Editing an antibody Fv against a Rhodobacterales serine protease

The target is a serine protease from Rhodobacterales, or one domain of it (residues unprefixed): MLNGFRAEQGLGTVAPSEKLEEAAMAHALDMMRGGFFDHRGSDGSDVMARVRRAGYGACAVAENIARGQGGLAEVMGDWVASPGHRANLSMPQVTGYGLVRAQGNIWVLVLGRDGC

Starting Fv (heavy chain H: and light chain L:, each numbered sequentially): VH: DVQLQESGPSLVKPSQTLSLTCSVTGDSITRSSWSWIRKFPGNRLEYMGYVRPNGQASYNPSLKSRISITRDTSKNQYYLDLNSVTTEDTATYYCANLLYDYWGQGTLVTVSA VL: DIVLTQSPATLSVTPGNSVSLSCRASQSVGRTLHWYQQKSHESPRLLIKYARFRHSGIPSRFRGRGRGTRFRLSINSVETEDFGMYFCQQLGLNFDTFGGGTKLEIK

Here is the predicted structure of the unmutated complex.
Amino acid sequence: MLNGFRAEQGLGTVAPSEKLEEAAMAHALDMMRGGFFDHRGSDGSDVMARVRRAGYGACAVAENIARGQGGLAEVMGDWVASPGHRANLSMPQVTGYGLVRAQGNIWVLVLGRDGC
Amino acid sequence: DVQLQESGPSLVKPSQTLSLTCSVTGDSITRSSWSWIRKFPGNRLEYMGYVRPNGQASYNPSLKSRISITRDTSKNQYYLDLNSVTTEDTATYYCANLLYDYWGQGTLVTVSA
Amino acid sequence: DIVLTQSPATLSVTPGNSVSLSCRASQSVGRTLHWYQQKSHESPRLLIKYARFRHSGIPSRFRGRGRGTRFRLSINSVETEDFGMYFCQQLGLNFDTFGGGTKLEIK
């Protein structure tokens, strides 16, 4: 689904990354338990700080968040239809991703590139 | 590095209020959620509650009528008050952060006449 | 309320052997399940986050698996430092619960 969208844009594929998934899971849990919805974590962290805590040597990173969608097709469709979220999905330099859903239908997608 | 340390009395009489302090260093308490957990004799762990970055608390329903978790952001401390204690509240009390990767050393509180 | 049932209650093992500890949830918790080690007179030590991710500094002999209602913690080639209590914990929308624990002891 994500790589299908990227292929339509002439972009390279992204592969699952355990480190990006860990960062995404940490933020999803933070938002779930903290009762907030923001790219900024309850500890003041941004997505770059969170991926680096997970051991990802990021040179590029982007994050999409969503709340309420009941399935992957719905959340991806909403992100594609949103200009800011779509821009993140379309970043040419990213090579990896982590995508999670927490209780309360909180979705976090982290895209990144390491090894620069 | 984040460090947490519990402080307060080691002995509390039945019917009194158990009051504990968690002192946090290495991070601001306004930036995360902070929890209280207790361990009973016999190694049973019980989640008690936590306070969110906005200052609101969430409690274990079994304790809801007796528990209060508050904070003082100027001292970087958060607090546990447990009212109307009985001997069944004898436990080691821990403070911990949201993800439970930082814990205090624990403080044993005995409830005894 | 979500109940976590850990089994066995006690597990006796000779160092060098491998063990597997079970945690079962009364309803699905997805992957928001953590594992802790606690030795006598110490605070709990986070081992595994989100069912499968080792916390920083945790040896690779510790591995977590599972999702939904059934979870396992494996310890390959148990070392003498591994003896103690092991707890699973779910982090929920409303509140957290802990399992009753498994005591890992020397045979």

All structures and binding outcomes here are computational predictions, not measurements.

Problem 1. True or false: with the starting Fv as the template, Y to F at position H:50 plus L to M at position L:93 changes predicted binding very little.

Solution. False; predicted binding improves. H:F50 loses the tyrosine's hydrogen bond to the R33 backbone but still rests against R33. The flexible L:M93 keeps a backbone hydrogen bond to Q103 and adds packing against M32 and Q103. Either edit could be responsible, and this design becomes the template.

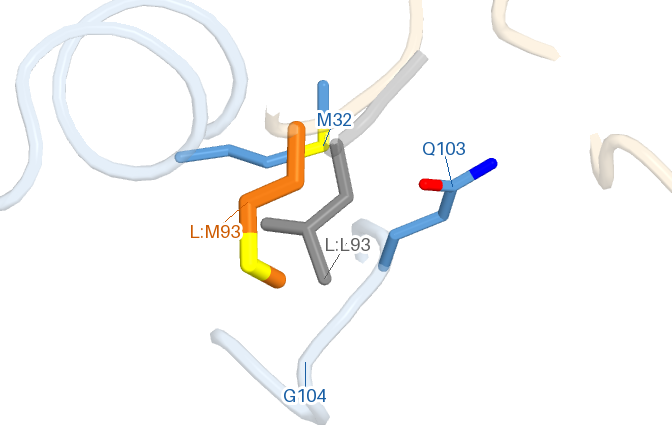
L to M at position L:93 beside M32, Q103 and G104, with the old side chain gray, the new orange and target residues blue. The close-ups each come from a single predicted structure, whose polar contacts are dashed; some don't hold up in repeat predictions, and the text doesn't count them.

Problem 2. With R to P at position H:31 and F to I at position L:53, is the design predicted to bind more tightly or more loosely than the template?

Solution. Far more loosely. In the template, H:R31 makes backbone hydrogen bonds with S42 and D43, and L:F53 lies against E18, E21 and E22. The edited Fv cannot be placed reliably, so blaming proline's constrained backbone or the missing ring is conjecture.

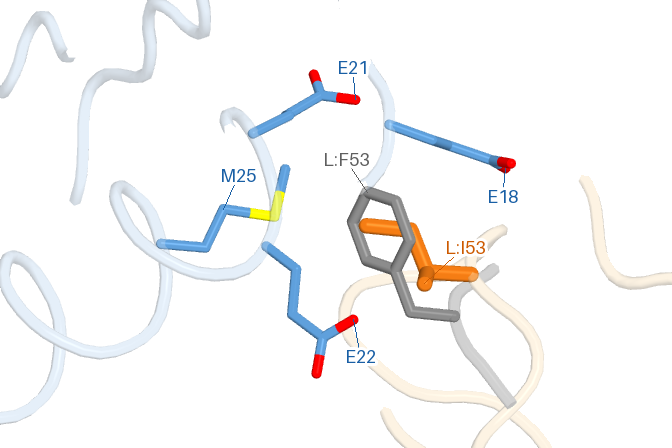
F to I at position L:53, near E18, E21, E22 and M25.

Problem 3. Does L to D at position H:98 weaken the predicted interaction?

Solution. No, it is essentially unaffected, and the template stays. Leucine packs against D30 and R33, whereas aspartate puts a negative charge near the like-charged D30. The contacts do not explain why this is tolerated.

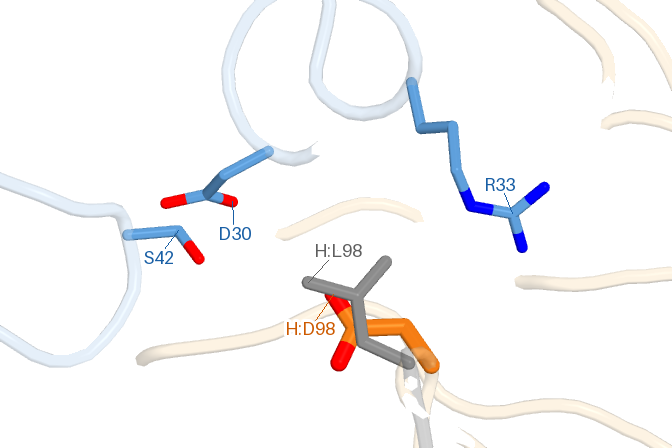
L to D at position H:98, near D30, R33 and S42.

Problem 4. Is predicted binding preserved, improved or reduced following R to I at position L:52 and G to T at position L:92?

Solution. Greatly reduced. L:R52 forms salt bridges with E18 and E21 in the template, and the L:G92 backbone hydrogen-bonds to R33. No dependable pose emerges after the edits. Isoleucine cannot pair with glutamates, and threonine may strain the loop, but neither effect is isolated.

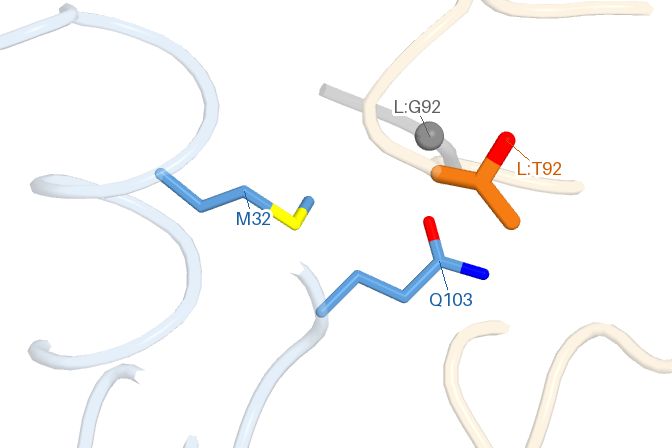
G to T at position L:92, near M32 and Q103.

Problem 5. True or false: F to Q at position H:50 plus Y to W at position L:50 changes predicted binding very little.

Solution. False; predicted binding deteriorates. H:Q50 trades packing against R33 for a hydrogen bond. The larger L:W50 still covers M25, A26 and L29 and also reaches E22, while L:R52 stops packing against E18. The new contacts apparently fail to repay the losses.

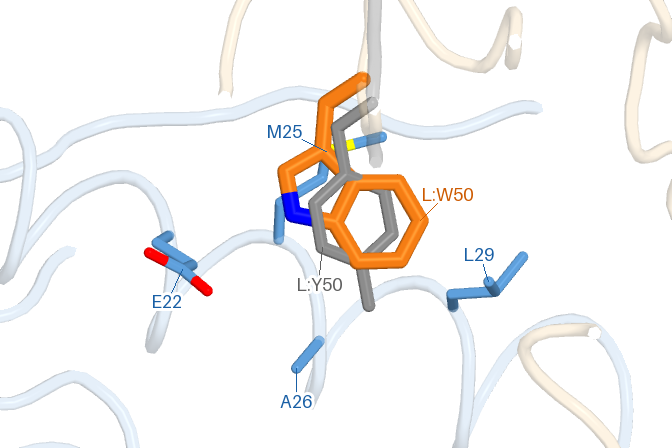
Y to W at position L:50, near E22, M25, A26 and L29.

Problem 6. With R to M at position L:31, is the design predicted to bind more tightly or more loosely?

Solution. More tightly, and it becomes the template. Arginine's salt bridge with E21 disappears, and methionine only grazes E21 and M25. Packing of L:R52 against E18 and L:L91 against R33 also goes, so the contacts do not explain the gain. Perhaps, with L:R52 already paired to E21, another arginine costs more to strip of water than it returns.

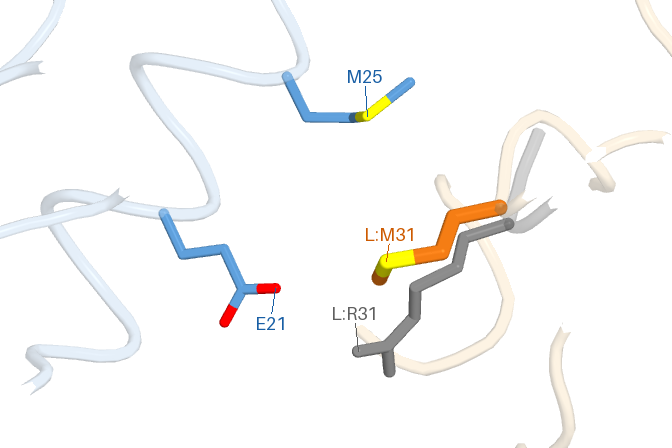
R to M at position L:31, near E21 and M25.

Problem 7. Does F to Y at position H:50 plus M to L at position L:93 weaken the predicted interaction?

Solution. Yes, greatly. H:Y50 regains its hydrogen bond to the R33 backbone, while L:L93 keeps the backbone bond to Q103 but loses methionine's packing against M32 and Q103. This agrees with the first design, again without separating the edits.

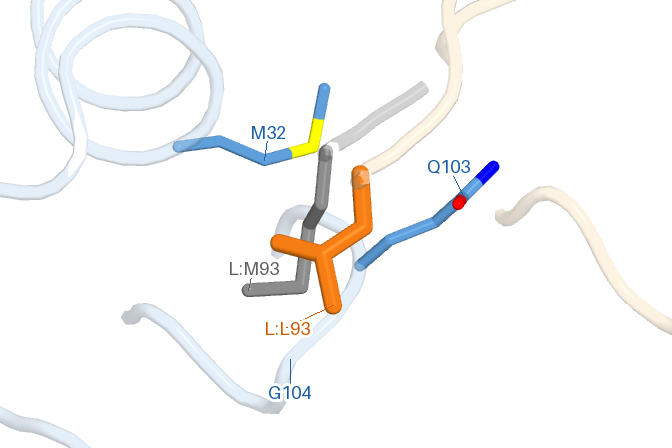
M to L at position L:93, near M32, Q103 and G104.

Problem 8. Is predicted binding preserved, improved or reduced following G to E at position L:30 and R to K at position L:52?

Solution. Improved, and both edits join the template. Where glycine has no consistent contact, L:E30 lies against R101 and forms a salt bridge with it. L:K52 keeps the bridge to E21 but not E18. Q103 gains hydrogen bonds with L:T32 and the L:L91 backbone, losing its bond with the L:M93 backbone. The new charge pair plausibly helps, though it is not tested alone.

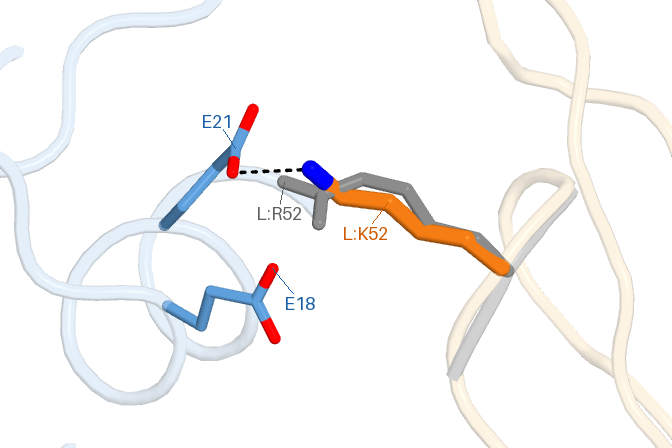
R to K at position L:52, near E18 and E21.

Problem 9. True or false: S to H at position H:33 plus F to Y at position H:50 changes predicted binding very little.

Solution. False; predicted binding deteriorates. Serine only brushes the target's R33 and G34, whereas histidine presses against D30 and R33. H:Y50 still packs against R33, but H:R31 loses its hydrogen bond to the D43 backbone. Added bulk may shift the heavy chain's fit.

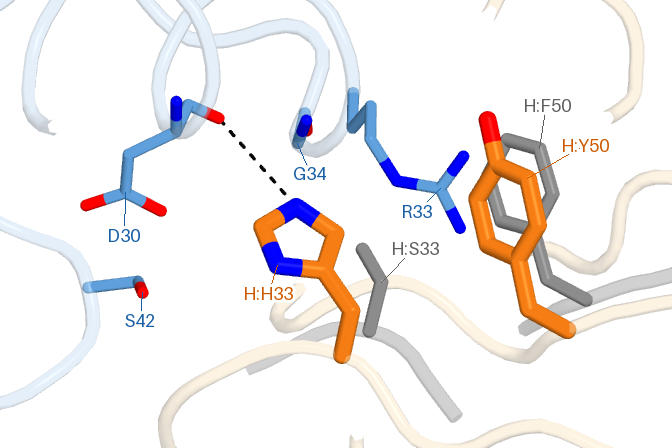
S to H at position H:33 and F to Y at position H:50, near D30, R33, G34 and S42.

Problem 10. With P to Y at position H:53, is the design predicted to bind more tightly or more loosely?

Solution. Far more loosely. Tyrosine keeps proline's contact with G34 and adds F36, while H:L99 gains packing against L29 and L:T32 against M25. These gains do not explain the result; proline's rigid ring may hold the loop in a useful shape.

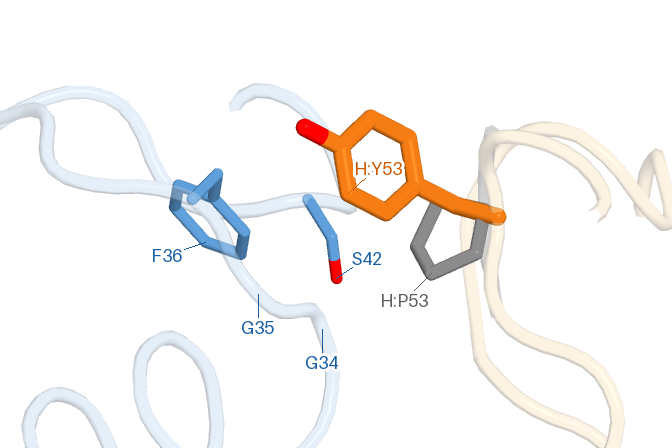
P to Y at position H:53, near G34, G35, F36 and S42.

Problem 11. Does F to Q at position H:50 alone weaken the predicted interaction?

Solution. Yes, it does. A hydrogen bond to R33 replaces the ring's packing, and L:L91 gains contact with R33. The arginine's long chain and flat tip seem better served here by an aromatic face. This edit could also account for the fifth design's loss, leaving the effect of L:W50 unresolved.

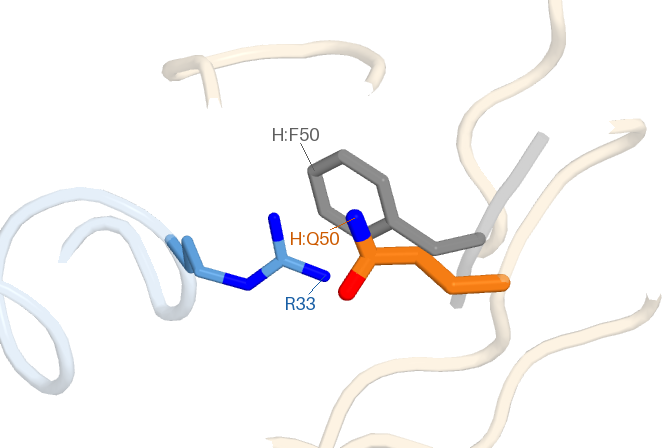
F to Q at position H:50, beside R33.

Problem 12. Is predicted binding preserved, improved or reduced following F to Y at position H:50 and P to Y at position H:53?

Solution. Greatly reduced. H:Y50 adds a hydrogen bond to the R33 backbone and L:L91 gains packing against R33, but H:Y53 rests on S42 instead of G34. The result resembles that of replacing the proline alone, which suggests a shared cause.

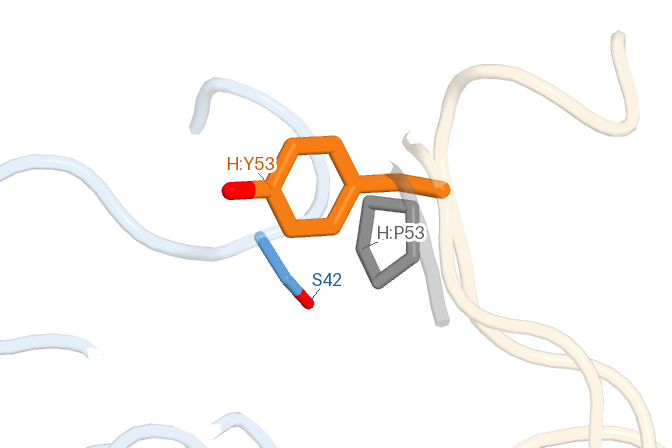
P to Y at position H:53 near S42, with the old binder laid onto the new pose.

Problem 13. True or false: K to R at position L:49 plus F to Y at position L:53 changes predicted binding very little.

Solution. False; predicted binding deteriorates. L:R49 keeps the salt bridge with E22. L:Y53 hydrogen-bonds to E21 and the E18 backbone, while L:M31 takes over packing against E21. Farther away, L:T32 and L:L91 lose their hydrogen bonds to Q103, which may outweigh the local gains.

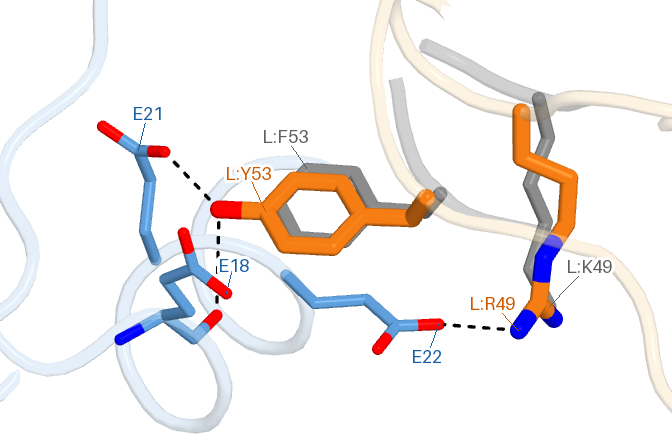
F to Y at position L:53 and K to R at position L:49, near E18, E21 and E22.

Problem 14. With Y to F at position L:50, is the design predicted to bind more tightly or more loosely?

Solution. Neither; it is expected to bind about as well, and the template keeps tyrosine. Phenylalanine loses contact with E22 but still covers M25, A26 and L29. On this nonpolar helix face, the ring appears to matter more than the hydroxyl.

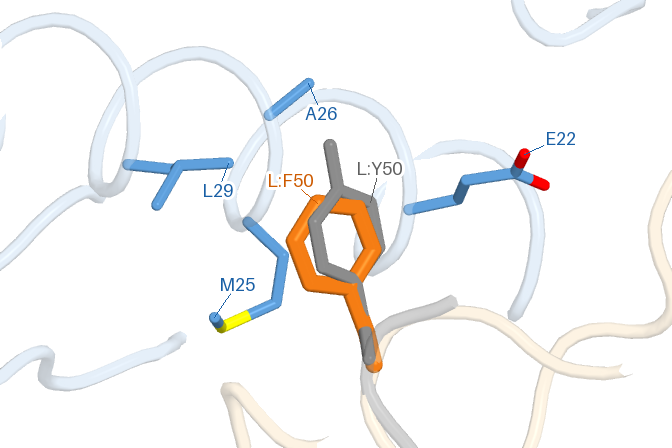
Y to F at position L:50, near E22, M25, A26 and L29.

Problem 15. Does S to R at position H:35 plus F to I at position H:50 weaken the predicted interaction?

Solution. Yes, greatly. In the template, H:S35 skims R33 and H:F50 lies against it. The new complex is too uncertain to read contacts from. A bulky positive side chain could crowd or repel R33, and losing the ring may also hurt.

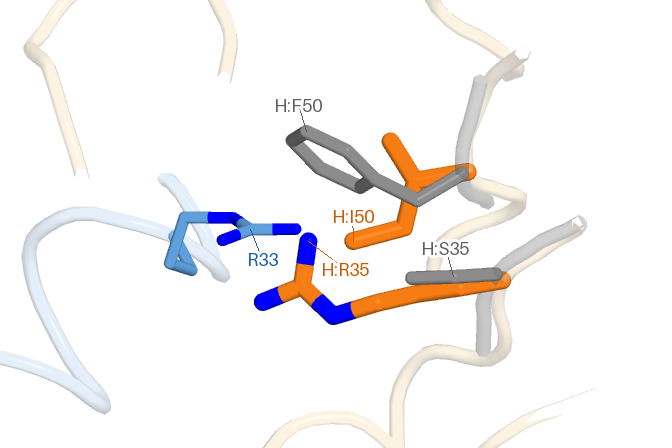
S to R at position H:35 and F to I at position H:50 near R33, with the variant laid onto the earlier design's pose.

Problem 16. Is predicted binding preserved, improved or reduced following R to Y at position H:31 and F to V at position H:50?

Solution. Greatly reduced. H:R31 packs against D43 and hydrogen-bonds to its backbone, whereas tyrosine merely grazes S42. The short H:V50 loses steady contact with R33, although L:L91 now packs there. Either loss could contribute.

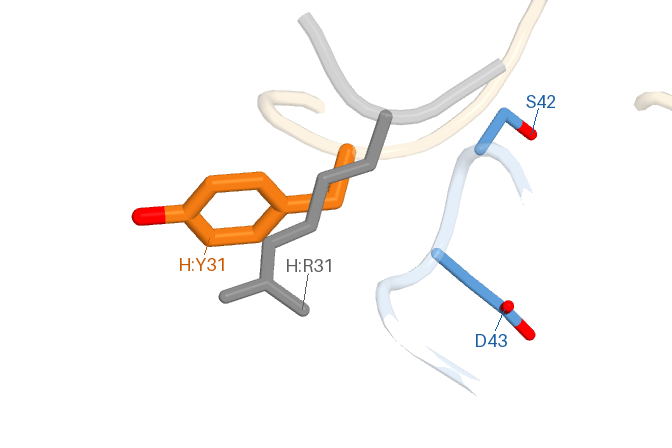
R to Y at position H:31, near S42 and D43.

The eighth design is the best overall, with a confidently modelled interface and far better predicted binding than the start. It carries H:F50, L:E30, L:M31, L:K52 and L:M93: VH: DVQLQESGPSLVKPSQTLSLTCSVTGDSITRSSWSWIRKFPGNRLEYMGFVRPNGQASYNPSLKSRISITRDTSKNQYYLDLNSVTTEDTATYYCANLLYDYWGQGTLVTVSA VL: DIVLTQSPATLSVTPGNSVSLSCRASQSVEMTLHWYQQKSHESPRLLIKYAKFRHSGIPSRFRGRGRGTRFRLSINSVETEDFGMYFCQQLGMNFDTFGGGTKLEIK

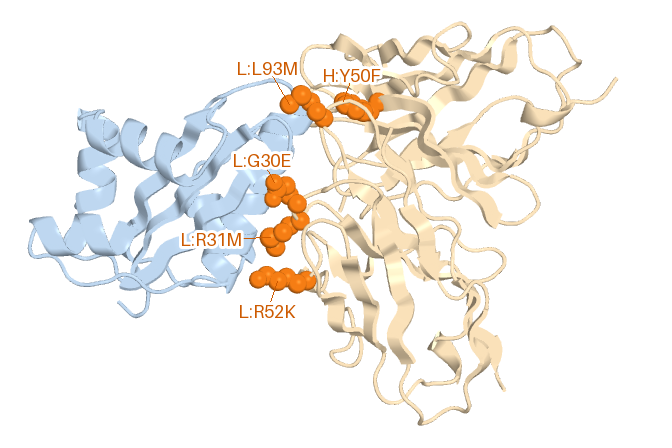
The whole final complex, with the target pale blue, the binder pale orange and side chains that differ from the start as orange spheres.

The predictions favor aromatic rings against the target's helical residues: H:F50 on R33, L:F53 along E18, E21 and E22, and tyrosine or phenylalanine at L:50 over M25, A26 and L29. Around them, the best design pairs opposite charges: L:K49 with E22, L:K52 with E21, L:E30 with R101 and L:D96 with R33. It also sets L:M93 against M32, H:P53 against G34 and H:R31 against D43, with light-chain hydrogen bonds to Q103.

Single edits support phenylalanine over glutamine at H:50, proline over tyrosine at H:53 and methionine over arginine at L:31; the other preferences rest on combined edits or contacts alone. The predictions discourage removing the rings, adding bulk at H:33 or H:35, and assuming that an extra hydrogen bond or salt bridge must help.